Client: The target is a 1,4-dihydroxy-2-naphthoyl-CoA hydrolase from Planctomycetota, and its site mixes exposed strands, a few greasy side chains and many charges. How does a nanobody cover that surface without stranding polar groups?

The target: MSEPTGNAPFKTQRLVEFHDTDMAGIMHFASFFHYMESAEHEMIRSLGFSVHTEHEGQKLSFPRVSVSCDFHSPARSEDILDIAIRVTKIGTSSVSYDFRFTCEGREVATGAITAVCCSVTPGEPIAAVPLPSDIVEKLKTYAA

The starting nanobody: EVQLVESGGGLVQAGGSLRLSCVASGIILEDRMLAWYRQPPGNERDWVATIYKKKTRYADSVKGRFTVSRDNAKNTLYLQMNSLEPEDTATYYCWDKKEQIWGQGTLVTVSS

The predicted pose of the binder on its target:
Amino acid sequence: MSEPTGNAPFKTQRLVEFHDTDMAGIMHFASFFHYMESAEHEMIRSLGFSVHTEHEGQKLSFPRVSVSCDFHSPARSEDILDIAIRVTKIGTSSVSYDFRFTCEGREVATGAITAVCCSVTPGEPIAAVPLPSDIVEKLKTYAA
Amino acid sequence: EVQLVESGGGLVQAGGSLRLSCVASGIILEDRMLAWYRQPPGNERDWVATIYKKKTRYADSVKGRFTVSRDNAKNTLYLQMNSLEPEDTATYYCWDKKEQIWGQGTLVTVSS
């Protein structure tokens, strides 16, 4: 199967570091979640905002409500992983991403994250709020 | 301001060679993860080659024909393209992982 329909995904690369692998040099499953988070941050920065952004004077955060990863083949220490991210759903207050990890064309893993846009007010519990319209427009750059 | 500027593209006959350059300003390229991508007309941007420190990696379609390198003294990333084929026709872009920036591209046209 070729590329997904819609806009082109965000693409980045990352070296599998030795400390992210087991004694055999195979990347630990938990390291994929860290790599997904780092890649998401790269994508968000490329769009001109961050996960700890202010919008019209309101501090926002994006806590994760769901994360998953399916593992298809091993990645090894010193491999360069290709990481592709698509925005798979933009809800009123939520955003979902999928992640595709490949190494020289070989499918390594697929992942997903759902985050909720929340207001952060000191002394108050965090509360879900609608995604600001400018952030929604930016996220559409990589909508599937 | 960080900028990457590609040059060296042009028209070349099949079987020919070109060397692309990507000159950086505002950053030092040494020890960075840098890559070349290409966008064939009407298609998505495809990965071509990556250099990180002393490691290099190439897409299967260019392996053995293209060489990525870096000249730290000139703060320049290169792509040596040999045995060019019409399928190599594309706009070529350099990319820096750390700043997540792209150059403006240089067009390579390979005629049959």

Consultant: It must replace the water it displaces with suitable partners. Every structure here is computed, and each effect reflects a model's rating of the interface, not a measurement. Numbering is sequential along each chain, not an antibody scheme. Substitutions are always in the binder, and each design is built on and compared with the best so far, the reference.

Client: Take Arg57Gln, Lys97Glu and Glu99Lys. In CDR2, Arg57 bonds to the target's Ile80 backbone, touches Glu104 and pairs with Asp82. In CDR3, Lys97 hydrogen-bonds to target Thr12 and the Gln13 backbone and pairs with Glu42. Glu99 has no steady partner.

Consultant: This design is predicted to bind far worse, with no reliable placement on the target. Losing two positive charges that face carboxylates is a plausible cause.

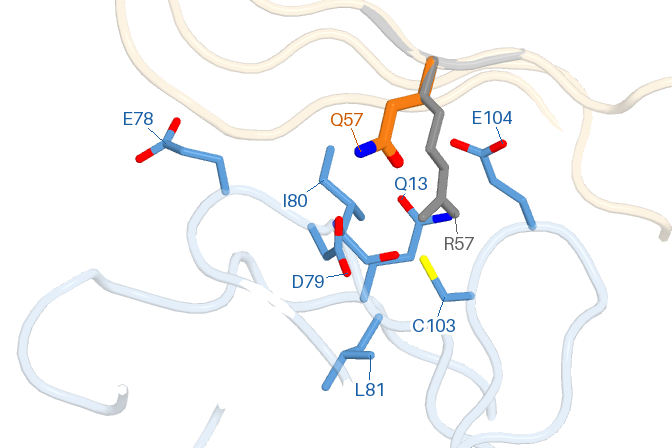
Arg57Gln on the reference pose near target Ile80 and Glu104, with the old side chain gray, the new orange and the target blue. Only one of the repeated predictions is pictured each time, with dashes for its possible hydrogen bonds; the text follows the consensus of the predictions, so the two can differ.

Client: What about Thr50Ser, Lys55Tyr and Arg57Lys, all in CDR2? Thr50 hydrogen-bonds to target Gln13, Lys55 rests against Glu78, and Arg57 holds Ile80 and Asp82.

Consultant: It underperforms badly in silico, and its position is uncertain. The hydroxyl at 50 and charge at 57 survive, so shape may matter too: lysine lacks arginine's broad hydrogen-bonding tip.

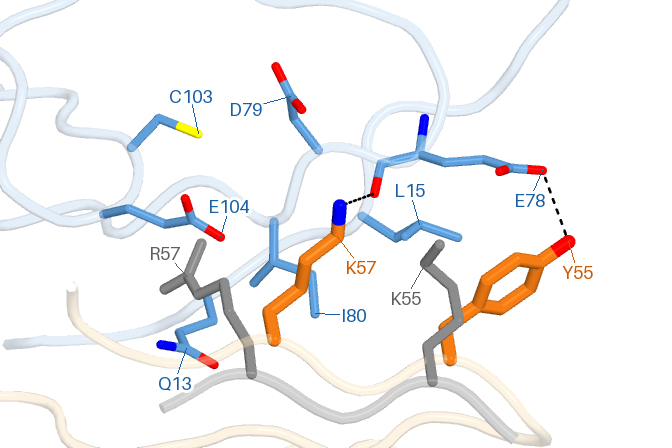
Arg57Lys and Lys55Tyr near target Glu78, Ile80 and Glu104.

Client: And Met33Val with Thr50Leu? Met33, in CDR1, lies across target Gln13, Arg14 and Leu15, while Thr50 bonds to Gln13.

Consultant: The pair is predicted to be very harmful, leaving no dependable pose. Valine has less reach than methionine, and leucine cannot make threonine's hydrogen bond. Either could be responsible.

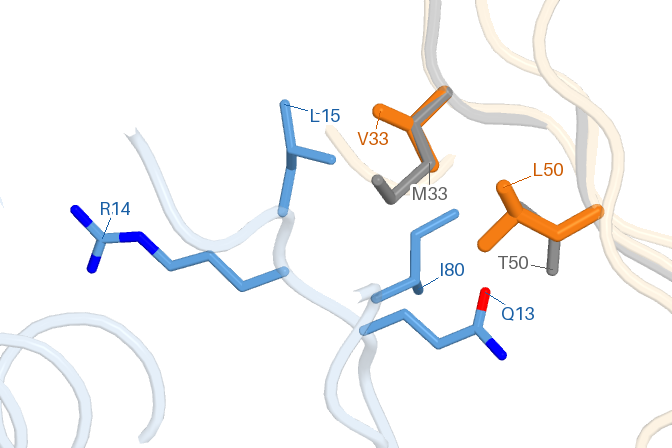
Met33Val and Thr50Leu on the reference pose near target Gln13 and Leu15.

Client: How do Arg57Tyr and Gln100Leu fare? Arg57 pairs with target Asp82, and Gln100, in CDR3, leans on Glu42 in a target helix.

Consultant: Expect a much weaker binder, one the model cannot place. Both substitutions offer less polar groups to acidic neighbors, which probably suits them poorly.

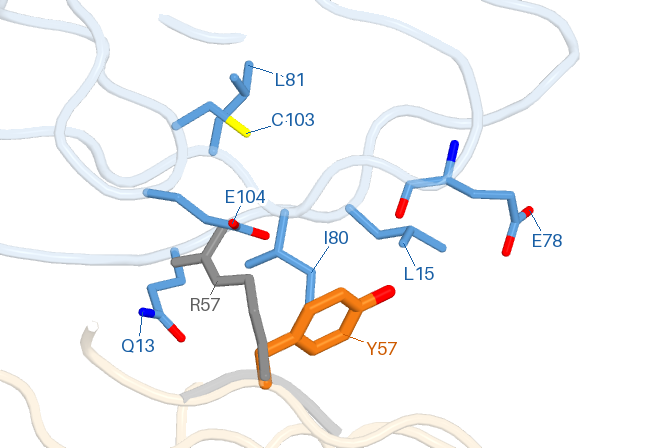
Arg57Tyr on the reference pose near target Ile80 and Glu104.

Client: Consider Ile28Asp and Lys55Met. Ile28, in CDR1, has no regular contact, and Lys55 touches target Glu78.

Consultant: This one outperforms in silico and becomes the reference, carrying both forward. Met55 settles against target Leu15, while Asp28 stays unengaged. Binder Arg57 gains a bond to the target's Glu78 backbone and Gln100 one to Glu42, though binder Asp60 nears the like-charged Glu104. The hydrophobic contact may help, but neither substitution is isolated.

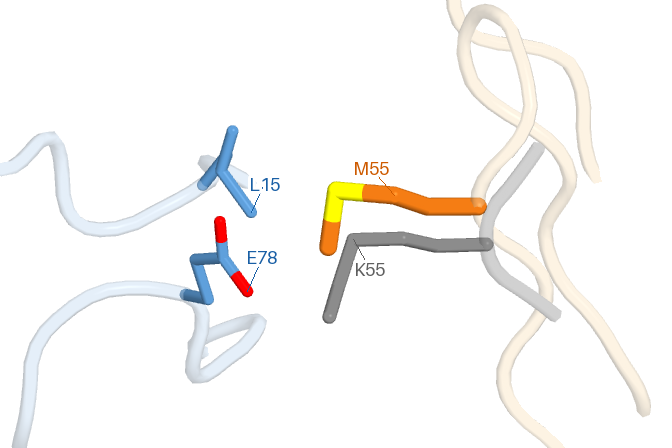
Lys55Met beside target Leu15 and Glu78.

Client: Then Met33Leu and Lys97Glu? Met33 now touches just Gln13 on the target, and Lys97 still engages Thr12, Gln13 and Glu42.

Consultant: They are predicted to bind far worse, without a trustworthy pose. In this arrangement, the charge reversal would turn attraction to target Glu42 into repulsion.

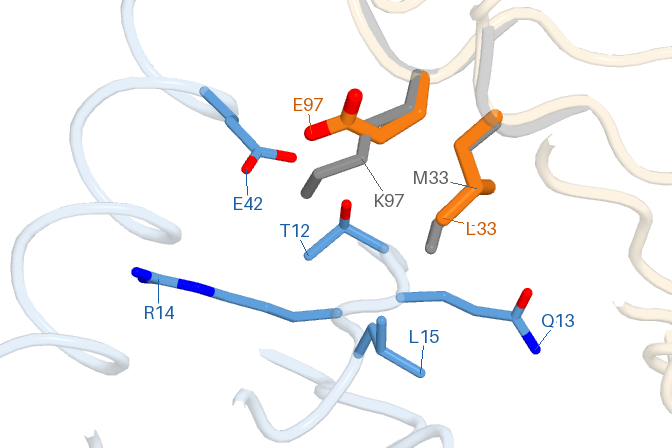
Lys97Glu and Met33Leu on the reference pose near target Gln13 and Glu42.

Client: What of Met33Leu, Tyr52Phe and Arg57Glu? Met33 meets target Gln13, Tyr52 in CDR2 covers Leu15, and Arg57 contacts Ile80 and the Glu78 backbone.

Consultant: The design falls far short in silico and finds no settled position. Glutamate cannot donate arginine's hydrogen bond and brings negative charge to an acidic patch, making it a likely suspect.

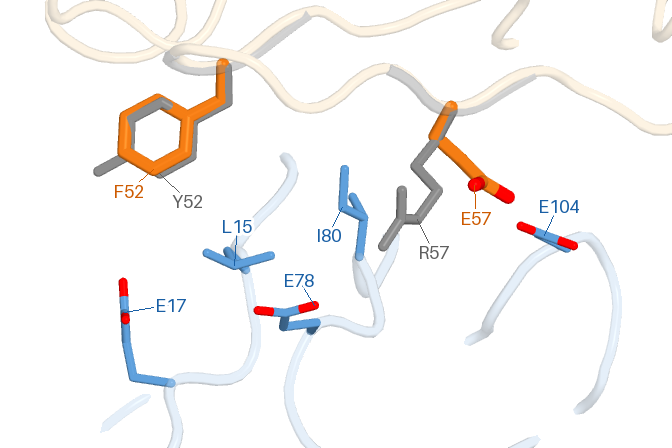
Arg57Glu and Tyr52Phe on the reference pose near target Leu15, Glu78 and Ile80.

Client: Suppose we take Thr50Ile, Tyr52Phe and Lys97Trp. Thr50 bonds to target Gln13 and touches Ile80, Tyr52 covers Leu15, and Lys97 pairs with Glu42.

Consultant: That is expected to be a far weaker binder, with no clear docking. Two hydroxyls and a charge disappear, perhaps leaving the target's polar groups without partners.

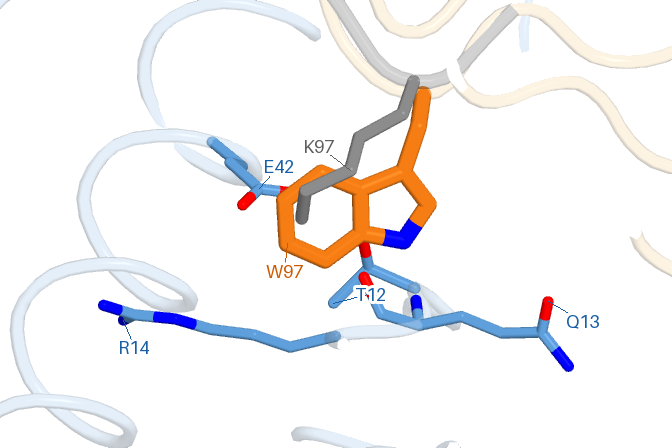
Lys97Trp on the reference pose near target Thr12, Gln13 and Glu42.

Client: And Thr50Trp, Tyr52Ser and Trp95Tyr? Thr50 and Tyr52 meet target Gln13 and Leu15 respectively, while Trp95, in CDR3, lies against Thr12 and Gln13.

Consultant: Predicted binding is much worse, and no pose is convincing. Tryptophan may crowd the space at 50, while serine would uncover target Leu15.

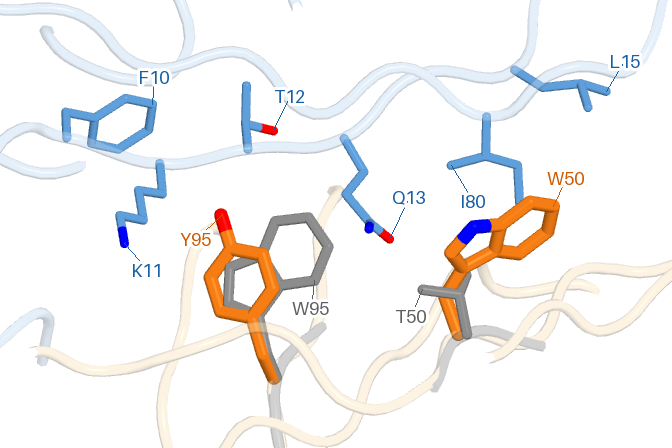
Thr50Trp and Trp95Tyr on the reference pose near target Thr12, Gln13 and Ile80.

Client: How about Met55Val, Tyr58Trp and Trp95Pro? Met55 touches target Leu15, Tyr58 grazes Glu104, and Trp95 covers Thr12 and Gln13.

Consultant: This design underperforms in silico. The binder shifts, Val55 meets target Glu78, and neither Trp58 nor Pro95 keeps a steady contact. Binder Lys63 loses its salt bridge to target Glu104, and a backbone bond between binder Arg45 and target Lys11 goes. Removing the large ring at 95 may unseat this pose.

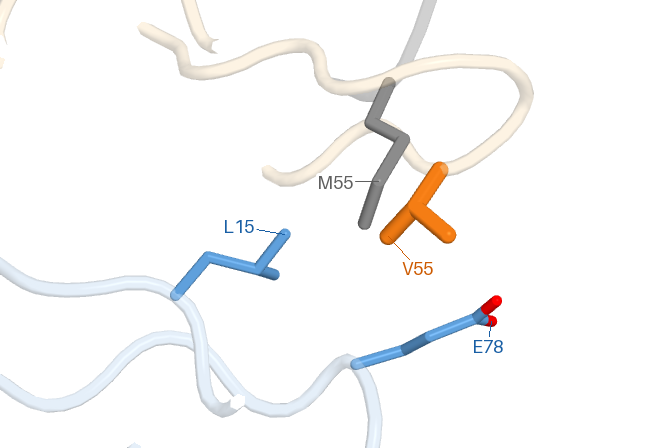
Met55Val beside target Leu15 and Glu78.

Client: What happens with Tyr52Trp, Arg57Tyr and Trp95Glu? The old residues contact target Leu15, Glu78 and Ile80, and Thr12 and Gln13, respectively.

Consultant: The combination is predicted to be very harmful, and its placement is unresolved. It alters three contact points together, and the loss of arginine's charge is only one candidate explanation.

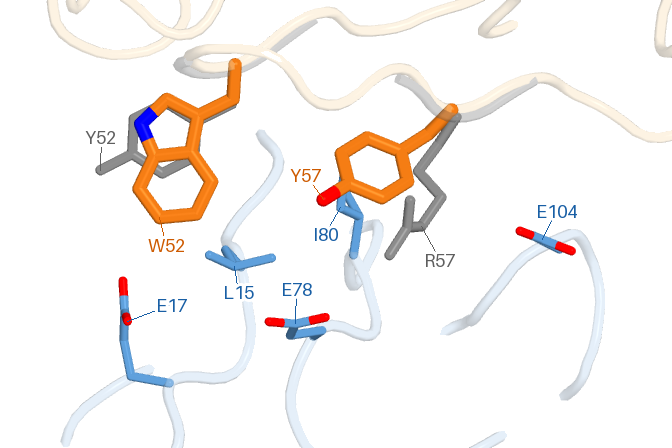
Arg57Tyr and Tyr52Trp on the reference pose near target Leu15, Glu78 and Ile80.

Client: And Ala35Leu, Arg57Tyr and Tyr58Glu? Ala35 only brushes target Gln13, Arg57 bonds to the Glu78 backbone, and Tyr58 skims Glu104.

Consultant: A much weaker binder is expected, with no credible pose. Swapping a positive charge for a neighboring negative one near target Glu104 seems unfavorable, and leucine may not fit.

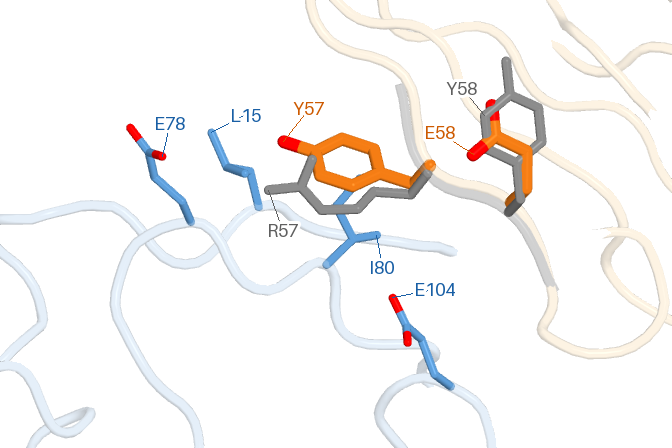
Arg57Tyr and Tyr58Glu on the reference pose near target Ile80 and Glu104.

Client: Now take Glu30Phe, Met33Leu and Lys97Glu. Glu30, in CDR1, has no steady partner, Met33 touches target Gln13, and Lys97 engages Thr12, Gln13 and Glu42.

Consultant: This is predicted to bind better, and all three enter the reference. The pose shifts. Leu33 nestles against target Leu15 and Ile80. Glu97 pairs with target Arg14 and bonds to the Leu15 backbone, despite nearby Glu17. Binder Tyr52 and Lys53 gain a hydrogen bond and a salt bridge to target Glu78, while Met55 leaves Leu15.

The same design without Glu30Phe fared far worse, so that substitution makes the difference here. Phe30 has no steady target contact, so the contacts don't explain why.

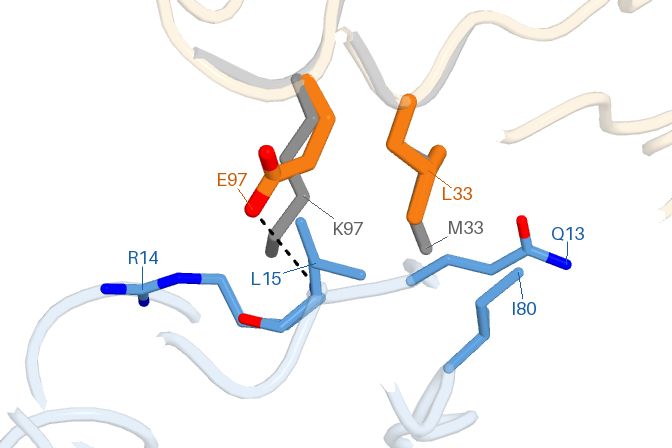
Lys97Glu and Met33Leu near target Arg14, Leu15 and Ile80, with the old binder laid onto the new pose.

Client: What about Leu33Phe, Thr50His and Glu97Val? Leu33 sits against target Leu15 and Ile80, Thr50 bonds to Gln13, and Glu97 to Arg14 and Leu15.

Consultant: They underperform severely in silico, with no reliable arrangement. Two rings may overfill the center, and valine cannot reproduce glutamate's polar bonds.

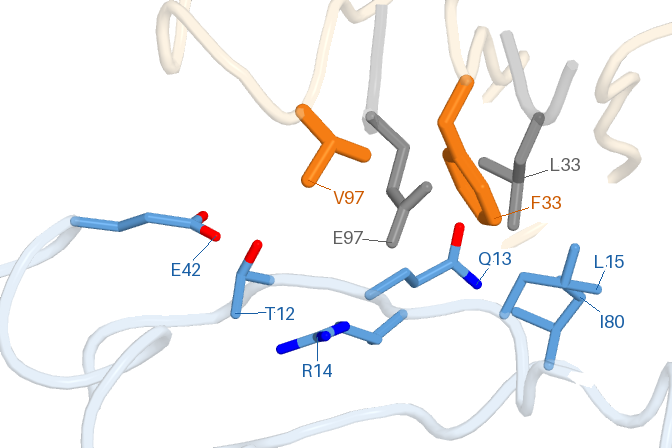
Leu33Phe and Glu97Val near target Arg14, Leu15 and Ile80.

Client: And Arg57Tyr with Glu97Trp? Arg57 now bonds to the target's Ile80 backbone and bridges Asp82 and Glu104, while Glu97 pairs with Arg14.

Consultant: This is predicted to bind far worse, and the model cannot settle on a pose. Neutral aromatics cannot replace those salt bridges, which may explain the loss.

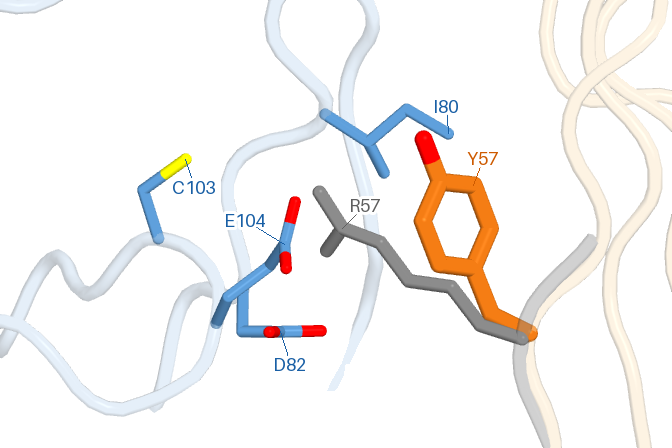
Arg57Tyr on the reference pose near target Ile80, Asp82 and Glu104.

Client: Consider Leu29Val, Met55Lys and Glu99Arg. Met55 now touches target Ile80, and the other two have no regular contact.

Consultant: Together they are predicted to be helpful and become the reference. Lys55 bonds to the target's Glu78 backbone and pairs with Asp79, while Val29 and Arg99 stay unengaged. Binder Gln100 trades its hydrogen bond to target Glu42 for one to Ser38, and Glu97 loses its salt bridge to Arg14. Lysine, replaced earlier, seems better placed in the shifted pose, though its contribution is not isolated.

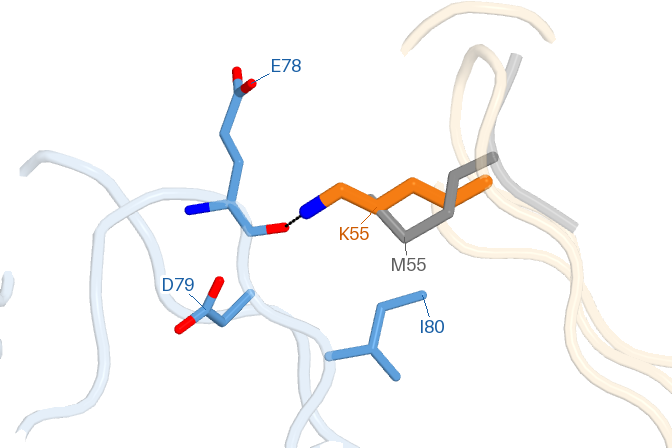
Met55Lys beside target Glu78, Asp79 and Ile80.

Client: What of Leu33Met and Glu97Tyr? Leu33 contacts target Leu15 and Ile80, and Glu97 lies along Arg14 and bonds to the Leu15 backbone.

Consultant: This is expected to be a far weaker binder. Met33 spreads over target Gln13, Arg14, Leu15 and Ile80, and Tyr97 bonds to Gln13. However, the bond to the Leu15 backbone is gone, as is binder Gln100's bond to target Ser38. Broader contact apparently does not make up for them.

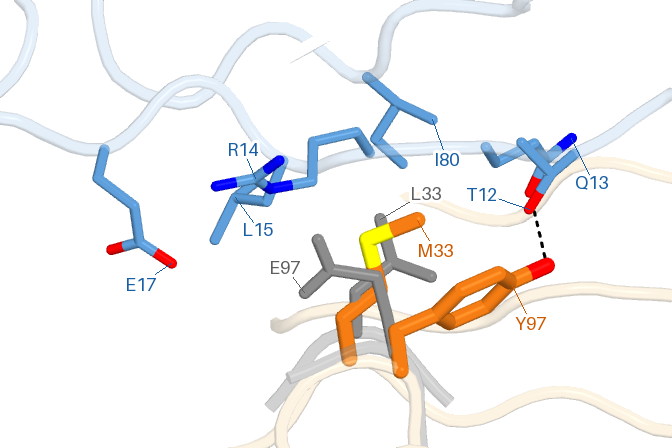
Leu33Met and Glu97Tyr near target Gln13, Arg14, Leu15 and Ile80.

Client: Which design is best overall?

Consultant: The one carrying Ile28Asp, Leu29Val, Glu30Phe, Met33Leu, Lys97Glu and Glu99Arg, with lysine restored at 55. It is predicted to bind far better than the start, and its interface is modelled with confidence.

Its sequence: EVQLVESGGGLVQAGGSLRLSCVASGIDVFDRLLAWYRQPPGNERDWVATIYKKKTRYADSVKGRFTVSRDNAKNTLYLQMNSLEPEDTATYYCWDEKRQIWGQGTLVTVSS

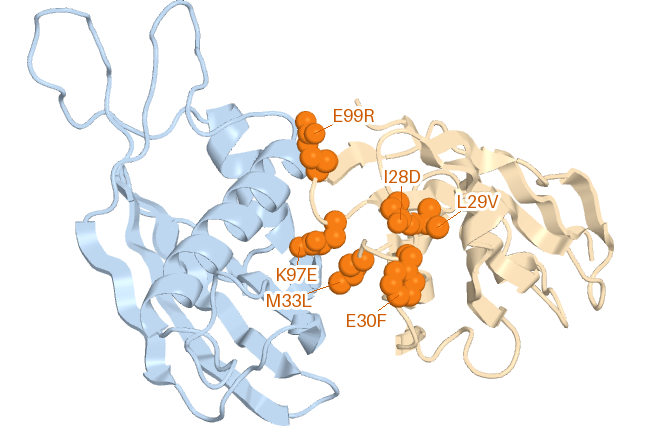
The final complex, with the target pale blue, the binder pale orange and side chains differing from the start as orange spheres.

Client: So what does this target want?

Consultant: The predictions favor a compact hydrophobic center ringed by polar partners. Binder Leu33 and Tyr52 cover target Leu15, with Leu33 also reaching Ile80, while Thr50 and framework Trp47 meet Gln13. Positive CDR2 side chains suit the acidic edge: binder Lys53 for target Glu78, Lys55 for Asp79, and Arg57 for Asp82 and the Ile80 backbone. In CDR3, Glu97 bonds to the target's Leu15 backbone, favored only alongside Phe30, and Gln100 reaches the target's helical Ser38 and Arg45.

They argue against replacing binder Arg57, Thr50 or Tyr52, and against trading the polar bonds at 97 for hydrophobic bulk. Every such design fared far worse, though each carried other substitutions too.